# Fitting a nanobody to a Bacillus MBL fold metallo-hydrolase

The nanobody covers a surface of loops, helical segments and a short stretch of strand on an MBL fold metallo-hydrolase from an unclassified Bacillus. This patch mixes hydrophobic side chains, charged groups and exposed backbone. All structures here are computed, and every effect on binding is an estimate that no experiment has tested.

Target sequence: MIEQLSLGFSNAFLLRGDKTIIVDTGRPGNETRILQALEQRNISPADVSLILLTHGHFDHFGSARALKQKLNVPVAIHHLDHVALQNGKDPALHPTRFTGKLLKLFLHGKTESFEPDIIIRSEFNLEDYGVSGRVIHTPGHTPGSLSIMLANHDVIIGDLLMGGHLGGILSSHIPNIHYFAEDIEQVHNSIHKVIGYQPNRVFVGHGGPLRAVDIKHAFHIPVDKVKL

Starting nanobody: DVQLVESGGGVVQPGGSLRLSCVASGYTSNIHVVGWYRQAPGKEREKVAHIIVNGKTIYADSAKGRFTISRDESKNTVYLQMNSLRPEDTAAYYCRALDNSGEGEYWGQGTLVTVSS

Modelled complex:
């Protein structure tokens, strides 16, 4: 089961199963909000098995070091985004449009560097961490962007897409290309990969959740037919 | 390279107890998950219990309250204490280890547990 935590600037998520997995951590200082959310749900540190980062951007990994220490849990990220944690900051941002060019001028963030505990290279099974689901590689926003596919077909795709504009303040349920992507062709390929898993709800790093039908429409993907 | 050797299987009556041991050798410093799976004849292999690198434990529903997984780091050994055994616990029990990438997966040879009257 996915529970979305709106951290103002970005989203984090709690994956609830035999254990709880934290997906993304917002900016530095967001650990307080996430810890409070755990307490309100009576989730003890012993019930948290993993911090899973969808990608190596400051507004998603910013509280991971603090949470790792306070919860005594491993942190996982894809190996292609590992350097962002080592540097404590975003790699060079690649705008997808003019709004991104403007936003880039104001986006500066750095936090203390740290080493992840789990470095994912391809698929990753969440069953070992108490949640029925798996992690797949969906590059384009960053080279190491990951999506999480739960057994009930709910998915988290990080920043592969965003919901609406201004962090989801405007039209938060409308699929939109993120303001930044390192490889827009890979973004499109990764969207097709995600849709091929027949998702129910599509959770994103900003705004959302999105509906699969709206994504298919926005990206001109044929509506699935009944299989014979 | 990691090798896993199980021991402690055998034949017991319902209600009995067994303790399985899994001794790891080789390059164990990168191992982040160690635990137990089982496979009954004609069934799929299923998770029983495992320990994550920071000591947190996860149990399958069939094991909760009856089985206890533990680790002795000085002996590089993981134990499965199985109490209140039932005939449906009859299976080959396998030790499994997973490295810090989630792709380096190691299995032991298995040890048989038979629960019968």
């Amino acid at each position: 089961m996915i529970e979305q935590l709106s951290l103002g600037f970005s989203n984090a998520f709690l994956l609830r199963g035999d254990k709880t997995i934290i997906v993304d951590t917002g900016r530095p200082g967001n650990e307080t909000r996430i810890l409070q959310a755990l307490e309100q749900r009576n989730i003890s540190p012993a019930d948290v098995s993993l911090i899973l980062l969808t990608h190596g951007h400051f507004d998603h990994f910013g509280s991971a070091r603090a949470l790792k220490q306070k919860l005594n849990v491993p942190v996982a990220i894809h190996h292609l985004d590992h350097v962002a944690l080592q540097n404590g900051k975003d790699p060079a941002l690649h705008p997808t449009r003019f709004t991104g060019k403007l936003l880039k001028l104001f986006l500066h963030g750095k936090t203390e560097s740290f080493e992840p505990d789990i470095i994912i290279r391809s698929e990753f099974n969440l069953e070992d961490y108490g949640v029925s689901g798996r992690v797949i590689h969906t590059p384009g926003h960053t080279p190491g962007s990951l999506s999480i596919m739960l057994a009930n077909h709910d998915v988290i795709i990080g920043d592969l897409l965003m919901g609406g504009h201004l962090g989801g303040i405007l039209s938060s349920h409308i699929p939109n290309i993120h303001y930044f992507a390192e490889d827009i062709e890979q973004v499109h390929n990764s969207i097709h990969k995600v849709i091929g898993y027949q998702p129910n709800r599509v959770f994103v790093g900003h705004g959302g959740p999105l509906r699969a039908v709206d994504i298919k429409h926005a990206f001109h993907i044929p509506v699935d037919k009944v299989k014979l | 390279d990691v090798q896993l050797v199980e021991s402690g299987g055998g034949v017991v009556q319902p209600g009995g107890s067994l303790r399985l041991s899994c001794v790891a050798s080789g390059y164990t410093s990168n191992i982040h998950v160690v635990g137990w799976y089982r496979q009954a004849p004609g069934k799929e292999r299923e998770k029983v219990a495992h320990i994550i690198v920071n000591g947190k434990t996860i149990y399958a529903d069939s094991a909760k309250g009856r089985f206890t997984i533990s680790r002795d780091e000085s002996k590089n050994t993981v134990y499965l204490q199985m109490n209140s055994l039932r005939p449906e616990d009859t299976a080959a029990y396998y030790c499994r280890a997973l490295d810090n990438s989630g792709e380096g997966e190691y299995w032991g040879q298995g040890t048989l547990v038979t629960v019968s009257s």

Residues are numbered sequentially along each chain, without an antibody numbering scheme. Each variant is made from, and compared with, the best design so far, called the template.

1. Does I52S/N100D damage the interface? Binder Ile52 in CDR2 rests against target Tyr129, and Asn100 in CDR3 makes a backbone-to-backbone hydrogen bond with target Ile119. Yes, predicted binding suffers greatly, and no reliable bound arrangement emerges. Serine may give up hydrophobic contact, and aspartate may be repelled by target Asp117, but the two effects cannot be separated.

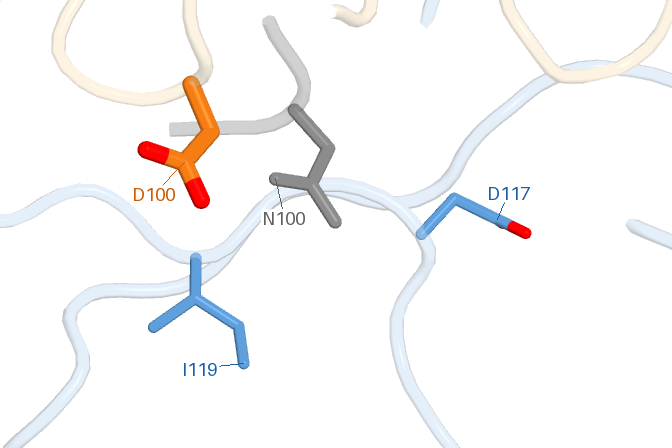
N100D near target Asp117 and Ile119, with the old side chain gray, the new one orange and target residues blue. The close-ups each come from a single predicted structure, whose polar contacts are dashed; some don't hold up in repeat predictions, and the text doesn't count them.

2. Which way does binding move with K56R, given that binder Lys56 hydrogen-bonds to the backbone of target Pro45, Val48, Leu71 and Asn72? It is predicted to stay about level, so the template is unchanged. Arginine keeps those bonds and leans on target Ala46, while binder Asn54 loses its packing against Asn72. Either positive side chain apparently suits this cluster of backbone carbonyls.

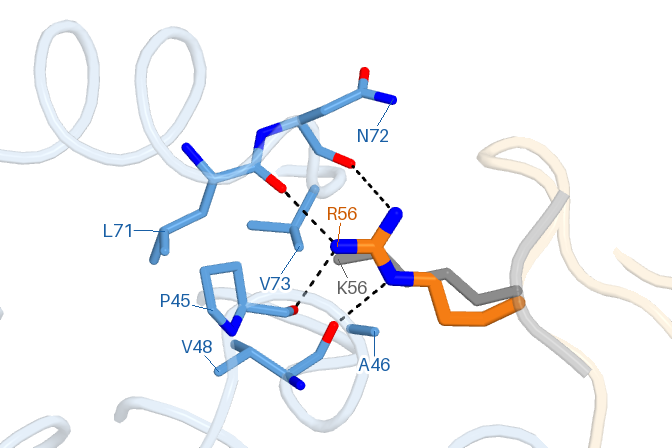
K56R among target Pro45, Ala46, Val48, Leu71 and Asn72.

3. What is the verdict on S101T, where binder Ser101 only grazes target Ile119, Ile120 and Phe124? The prediction is favorable, and this variant becomes the template. Thr101 lies against target Arg121. Its extra methyl group probably adds contact with the nonpolar part of that residue while keeping the side chain compact.

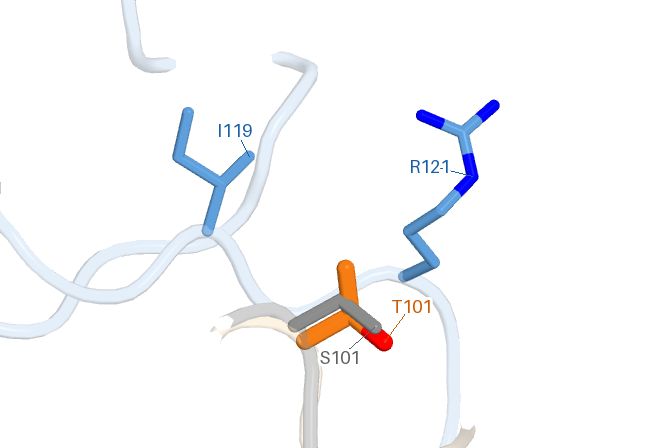
S101T beside target Ile119 and Arg121.

4. Is H32P/I52V harmful? Binder His32 in CDR1 hydrogen-bonds to the backbone of target Asp117 and contacts both Asp117 and Ile118, while binder Ile52 meets target Tyr129. Yes, expected binding falls sharply, and the nanobody cannot be placed with confidence. Valine may be too short to reach the tyrosine well, or proline may disturb CDR1; this pair alone cannot tell us which.

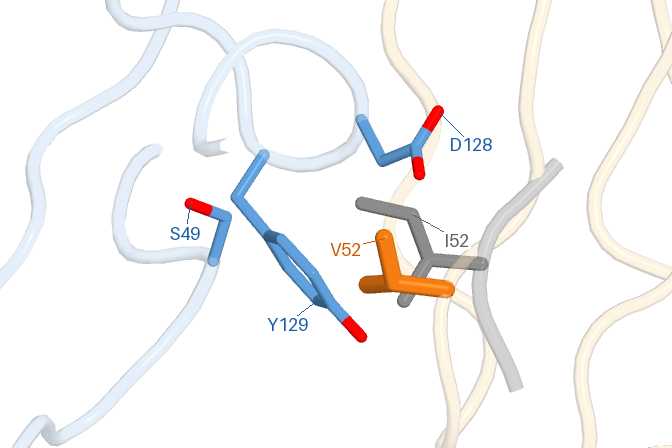
I52V with target Ser49, Asp128 and Tyr129.

5. Where does E103Y take binding, when binder Glu103 hydrogen-bonds to both the backbone and side chain of target Ser122? Steeply downward, in the prediction. Tyr103 hardly reaches Ser122, and a new salt bridge between binder Lys47 and target Glu127 does not compensate. A carboxylate can accept hydrogen bonds from both parts of the serine, an arrangement the bulky ring probably cannot reproduce.

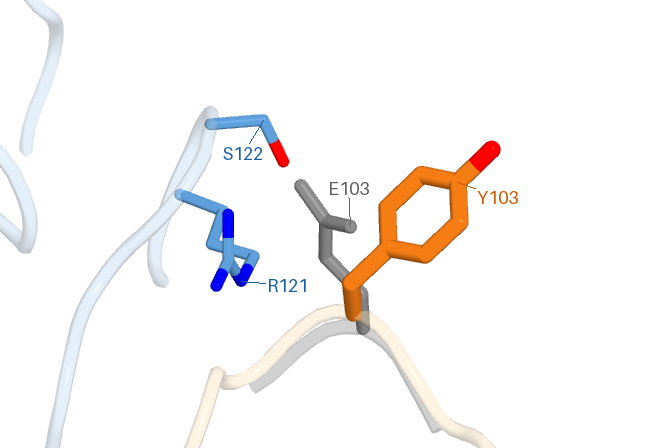
E103Y next to target Arg121 and Ser122.

6. How does N100G/G102Y fare? Binder Asn100 pairs its backbone with that of target Ile119, and binder Gly102 brushes target Phe124. The variant is predicted to be highly detrimental, with no dependable model of the complex. Removing one glycine and introducing another could reshape CDR3 and break the backbone pairing, though there are no contacts to confirm this.

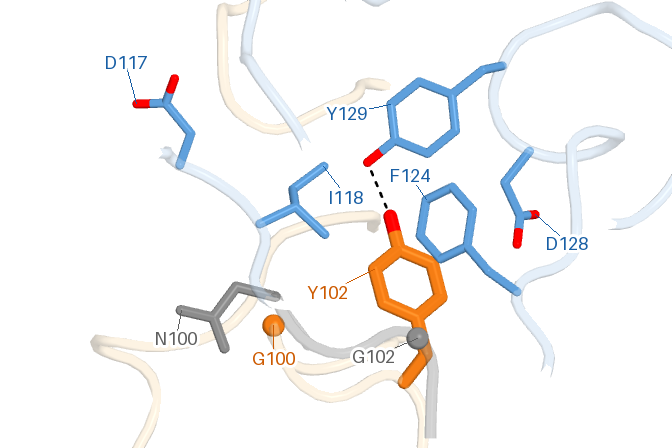
N100G and G102Y with target Asp117, Ile118, Phe124, Asp128 and Tyr129.

7. Does T57W/E103L weaken the interface? Binder Thr57 has only marginal contact with target Lys19 in this template, while Glu103 bonds to target Ser122. Yes, binding is expected to suffer. Trp57 also just skims Lys19, and Leu103 makes little contact with target Arg121 or Ser122. As with E103Y, the lost hydrogen bonds are a plausible cause, although tryptophan's share is unknown.

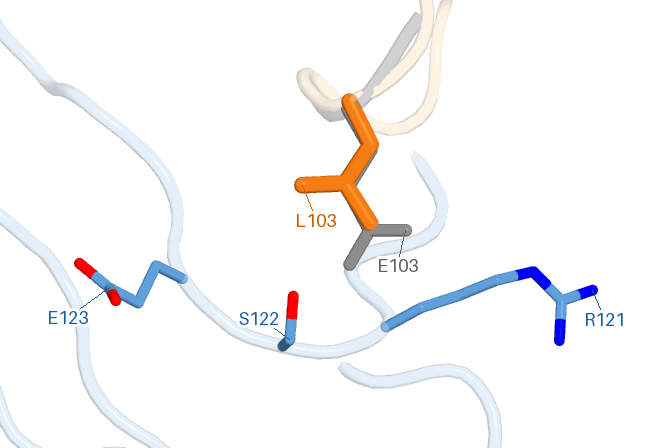
E103L alongside target Arg121, Ser122 and Glu123.

8. In which direction does K56R/T101M shift binding? Binder Lys56 bonds to the backbone of target Pro45, Val48 and Leu71 and touches Ala46; binder Thr101 rests on target Arg121. Computed binding moves far downward. Arg56 adds bonds to the backbone of target Ala46 and Asn72, and binder Met101 and Glu103 both contact Arg121, though binder Asn54 loses its packing with Asn72. These contacts do not explain the drop. Since K56R alone is neutral on the earlier template, suspicion falls on the long, flexible methionine or the combination.

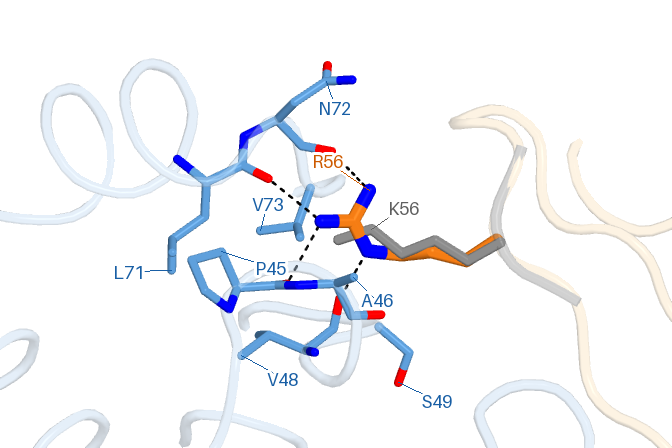
K56R with target Pro45, Ala46, Val48, Ser49, Leu71 and Asn72.

9. What is the verdict on N54G/I58F? Binder Asn54 touches target Asn72 and bonds to its backbone, while binder Ile58 sits against target Lys19 and Tyr129. The pair is predicted to be beneficial and is carried forward. Gly54 bonds to Asn72 through its own backbone, Phe58 keeps both of isoleucine's partners, and binder Ile52 gains contact with target Ser49. Glycine may let CDR2 settle closer, or the ring may fill its space better; neither can take sole credit.

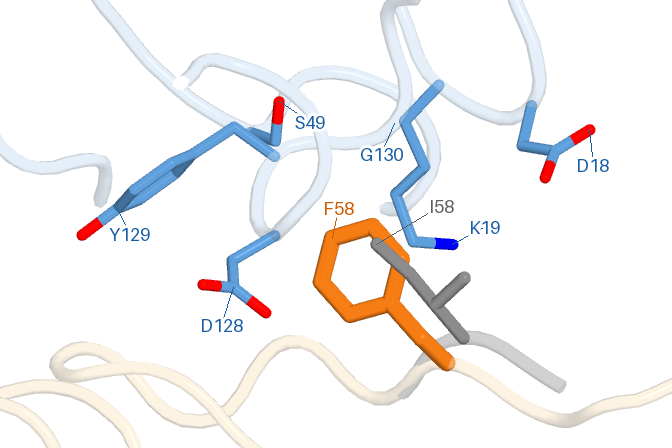
I58F near target Lys19, Ser49 and Tyr129.

10. Would H50F/L98I hurt the interface? Binder His50 lies against target Asp128 and hydrogen-bonds to its backbone, whereas binder Leu98 scarcely meets that residue. Yes, predicted binding is much worse, and no convincing complex forms in the model. Phenylalanine cannot supply the hydrogen bond and would put a nonpolar ring beside a charge, a likely cost, though L98I may contribute.

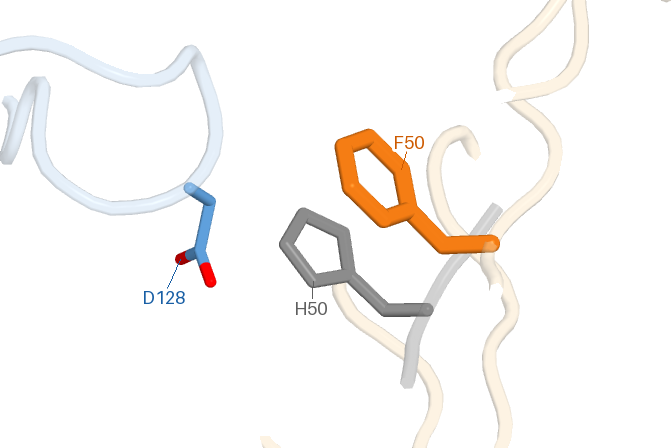
H50F beside target Asp128.

11. Does binding rise or fall with H50K, which replaces only that histidine, the binder's partner for the backbone of target Asp128? It is predicted to fall. Lys50 contacts Asp128 and forms a salt bridge with it, and binder Leu98 now packs there too. However, the backbone hydrogen bond disappears, as does the contact of binder Thr101 with target Arg121. Complementary charge seems an inadequate replacement for histidine's particular fit.

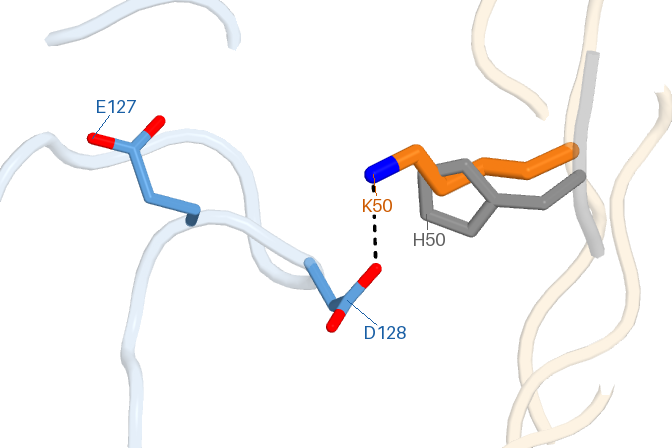
H50K with target Glu127 and Asp128.

12. How should H32P/V53L be judged? Binder His32 touches target Asp117 and bonds to its backbone, and binder Val53 rests on target Pro74. Modelled binding improves, making this the new template. Pro32 gives up the hydrogen bond and sits against target Ile118, Leu53 spans Pro74 and Asp117, and binder Lys56 gains contact with target Lys19. The added packing may outweigh the lost bond. Proline's acceptance here also points to I52V as the likelier problem in variant 4, although the templates differ.

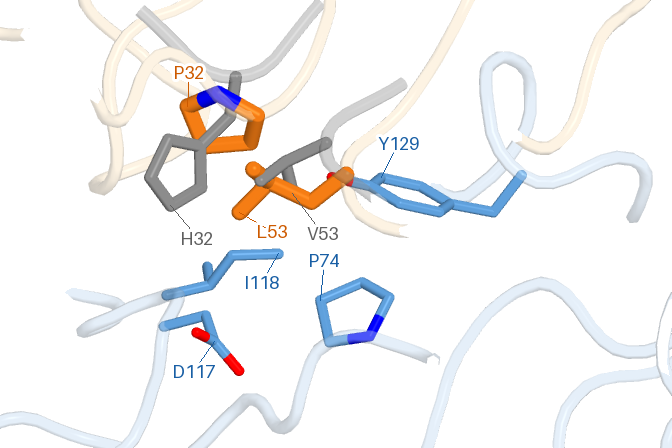
H32P and V53L near target Pro74, Asp117, Ile118 and Tyr129.

13. Is the interface damaged by F58W/R96P? Binder Phe58 contacts target Lys19 and Tyr129, and binder Arg96 forms a salt bridge with target Asp128. Yes, severely so in the prediction, which leaves the nanobody's position uncertain. Proline removes the charge and may distort the base of CDR3, while tryptophan may be too large; either could be responsible.

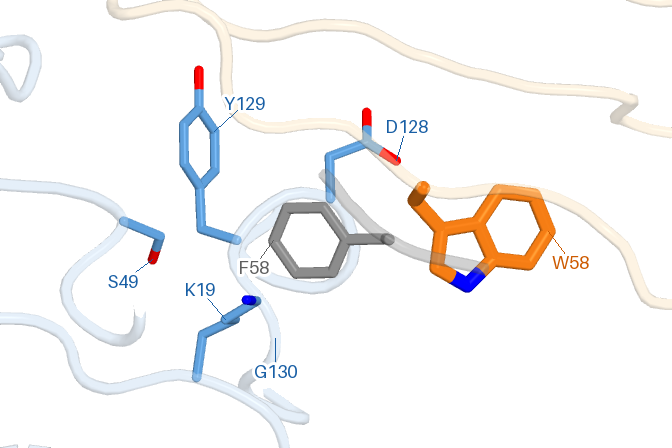
F58W among target Lys19, Ser49, Asp128 and Tyr129.

14. Which way does binding go with F58L, which removes the binder ring lying against target Lys19 and Tyr129? Expected binding stays roughly flat, and the template keeps phenylalanine. Leu58 retains only Lys19. Binder Ile52 trades target Ser49 for Pro74, and binder Lys56 loses Lys19, but target Asp128 gains a salt bridge from binder Lys47 and packing from Leu98. These shifts may offset one another, so the ring appears dispensable.

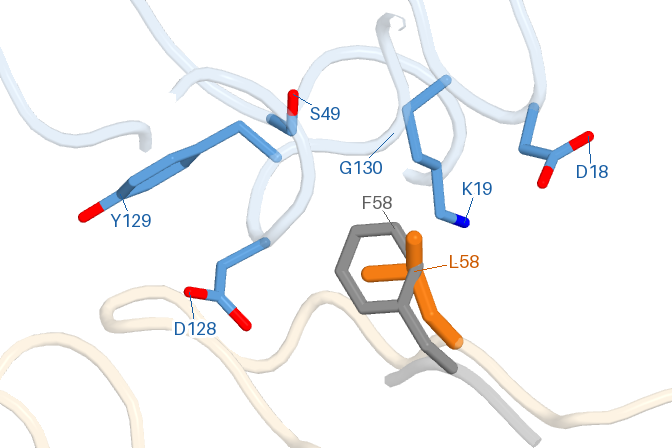
F58L shown with target Lys19, Ser49, Asp128 and Tyr129.

15. What is the verdict on P32F/G54R, where binder Pro32 meets target Ile118 and the backbone of binder Gly54 bonds to target Asn72? It is predicted to be strongly detrimental. Phe32 contacts target Asp117 and Ile118. Arg54 lies along target Asn72, Val73 and Pro74 and forms a salt bridge with Asp117, but it loses the hydrogen bond and approaches the positive target Lys68. Binder Lys56 also loses contact with target Lys19. Charge repulsion, or extra bulk at either position, may outweigh the new contacts.

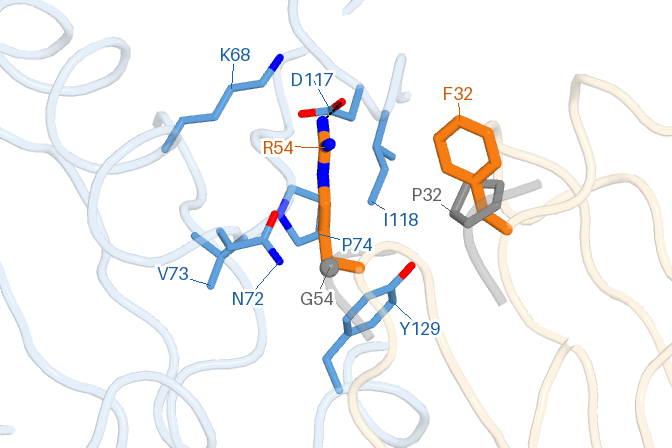
P32F and G54R with target Lys68, Asn72, Pro74, Asp117 and Ile118.

The best design is variant 12, which carries H32P/V53L/N54G/I58F/S101T. It has a confidently modelled interface and is predicted to bind far better than the starting nanobody.

Final sequence: DVQLVESGGGVVQPGGSLRLSCVASGYTSNIPVVGWYRQAPGKEREKVAHIILGGKTFYADSAKGRFTISRDESKNTVYLQMNSLRPEDTAAYYCRALDNTGEGEYWGQGTLVTVSS

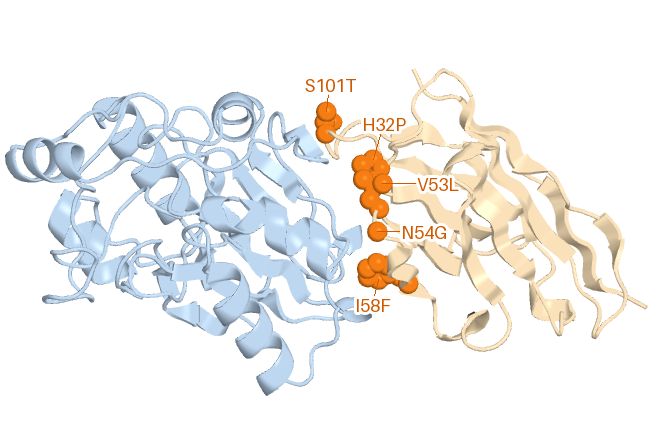
The final complex, with the target pale blue, the binder pale orange and side chains that differ from the start as orange spheres.

The predictions favor a binder that covers target Tyr129 with hydrophobic side chains: Val33, Ile52 and Phe58, although leucine serves about as well at 58. They also favor Pro32 together with Leu53 against target Ile118, Pro74 and Asp117, Gly54 (introduced alongside Phe58) next to target Asn72, and a compact Thr101 against target Arg121.

Around that packing, the favored polar contacts often involve the target's backbone. Binder position 56 takes lysine or arginine for the carbonyls of target Pro45, Val48, Leu71 and Asn72. Binder His50 and Arg96 hold target Asp128, the backbone of binder Asn100 pairs with target Ile119, and binder Glu103 supplies an acceptor for target Ser122.

The clearest things to avoid are tyrosine in place of Glu103 and lysine in place of His50, even though each variant gains a salt bridge. With less certainty, because the substitutions come in pairs, the predictions also discourage shortening Ile52, placing long side chains at 54 or 101, and replacing Arg96, Asn100 or Gly102.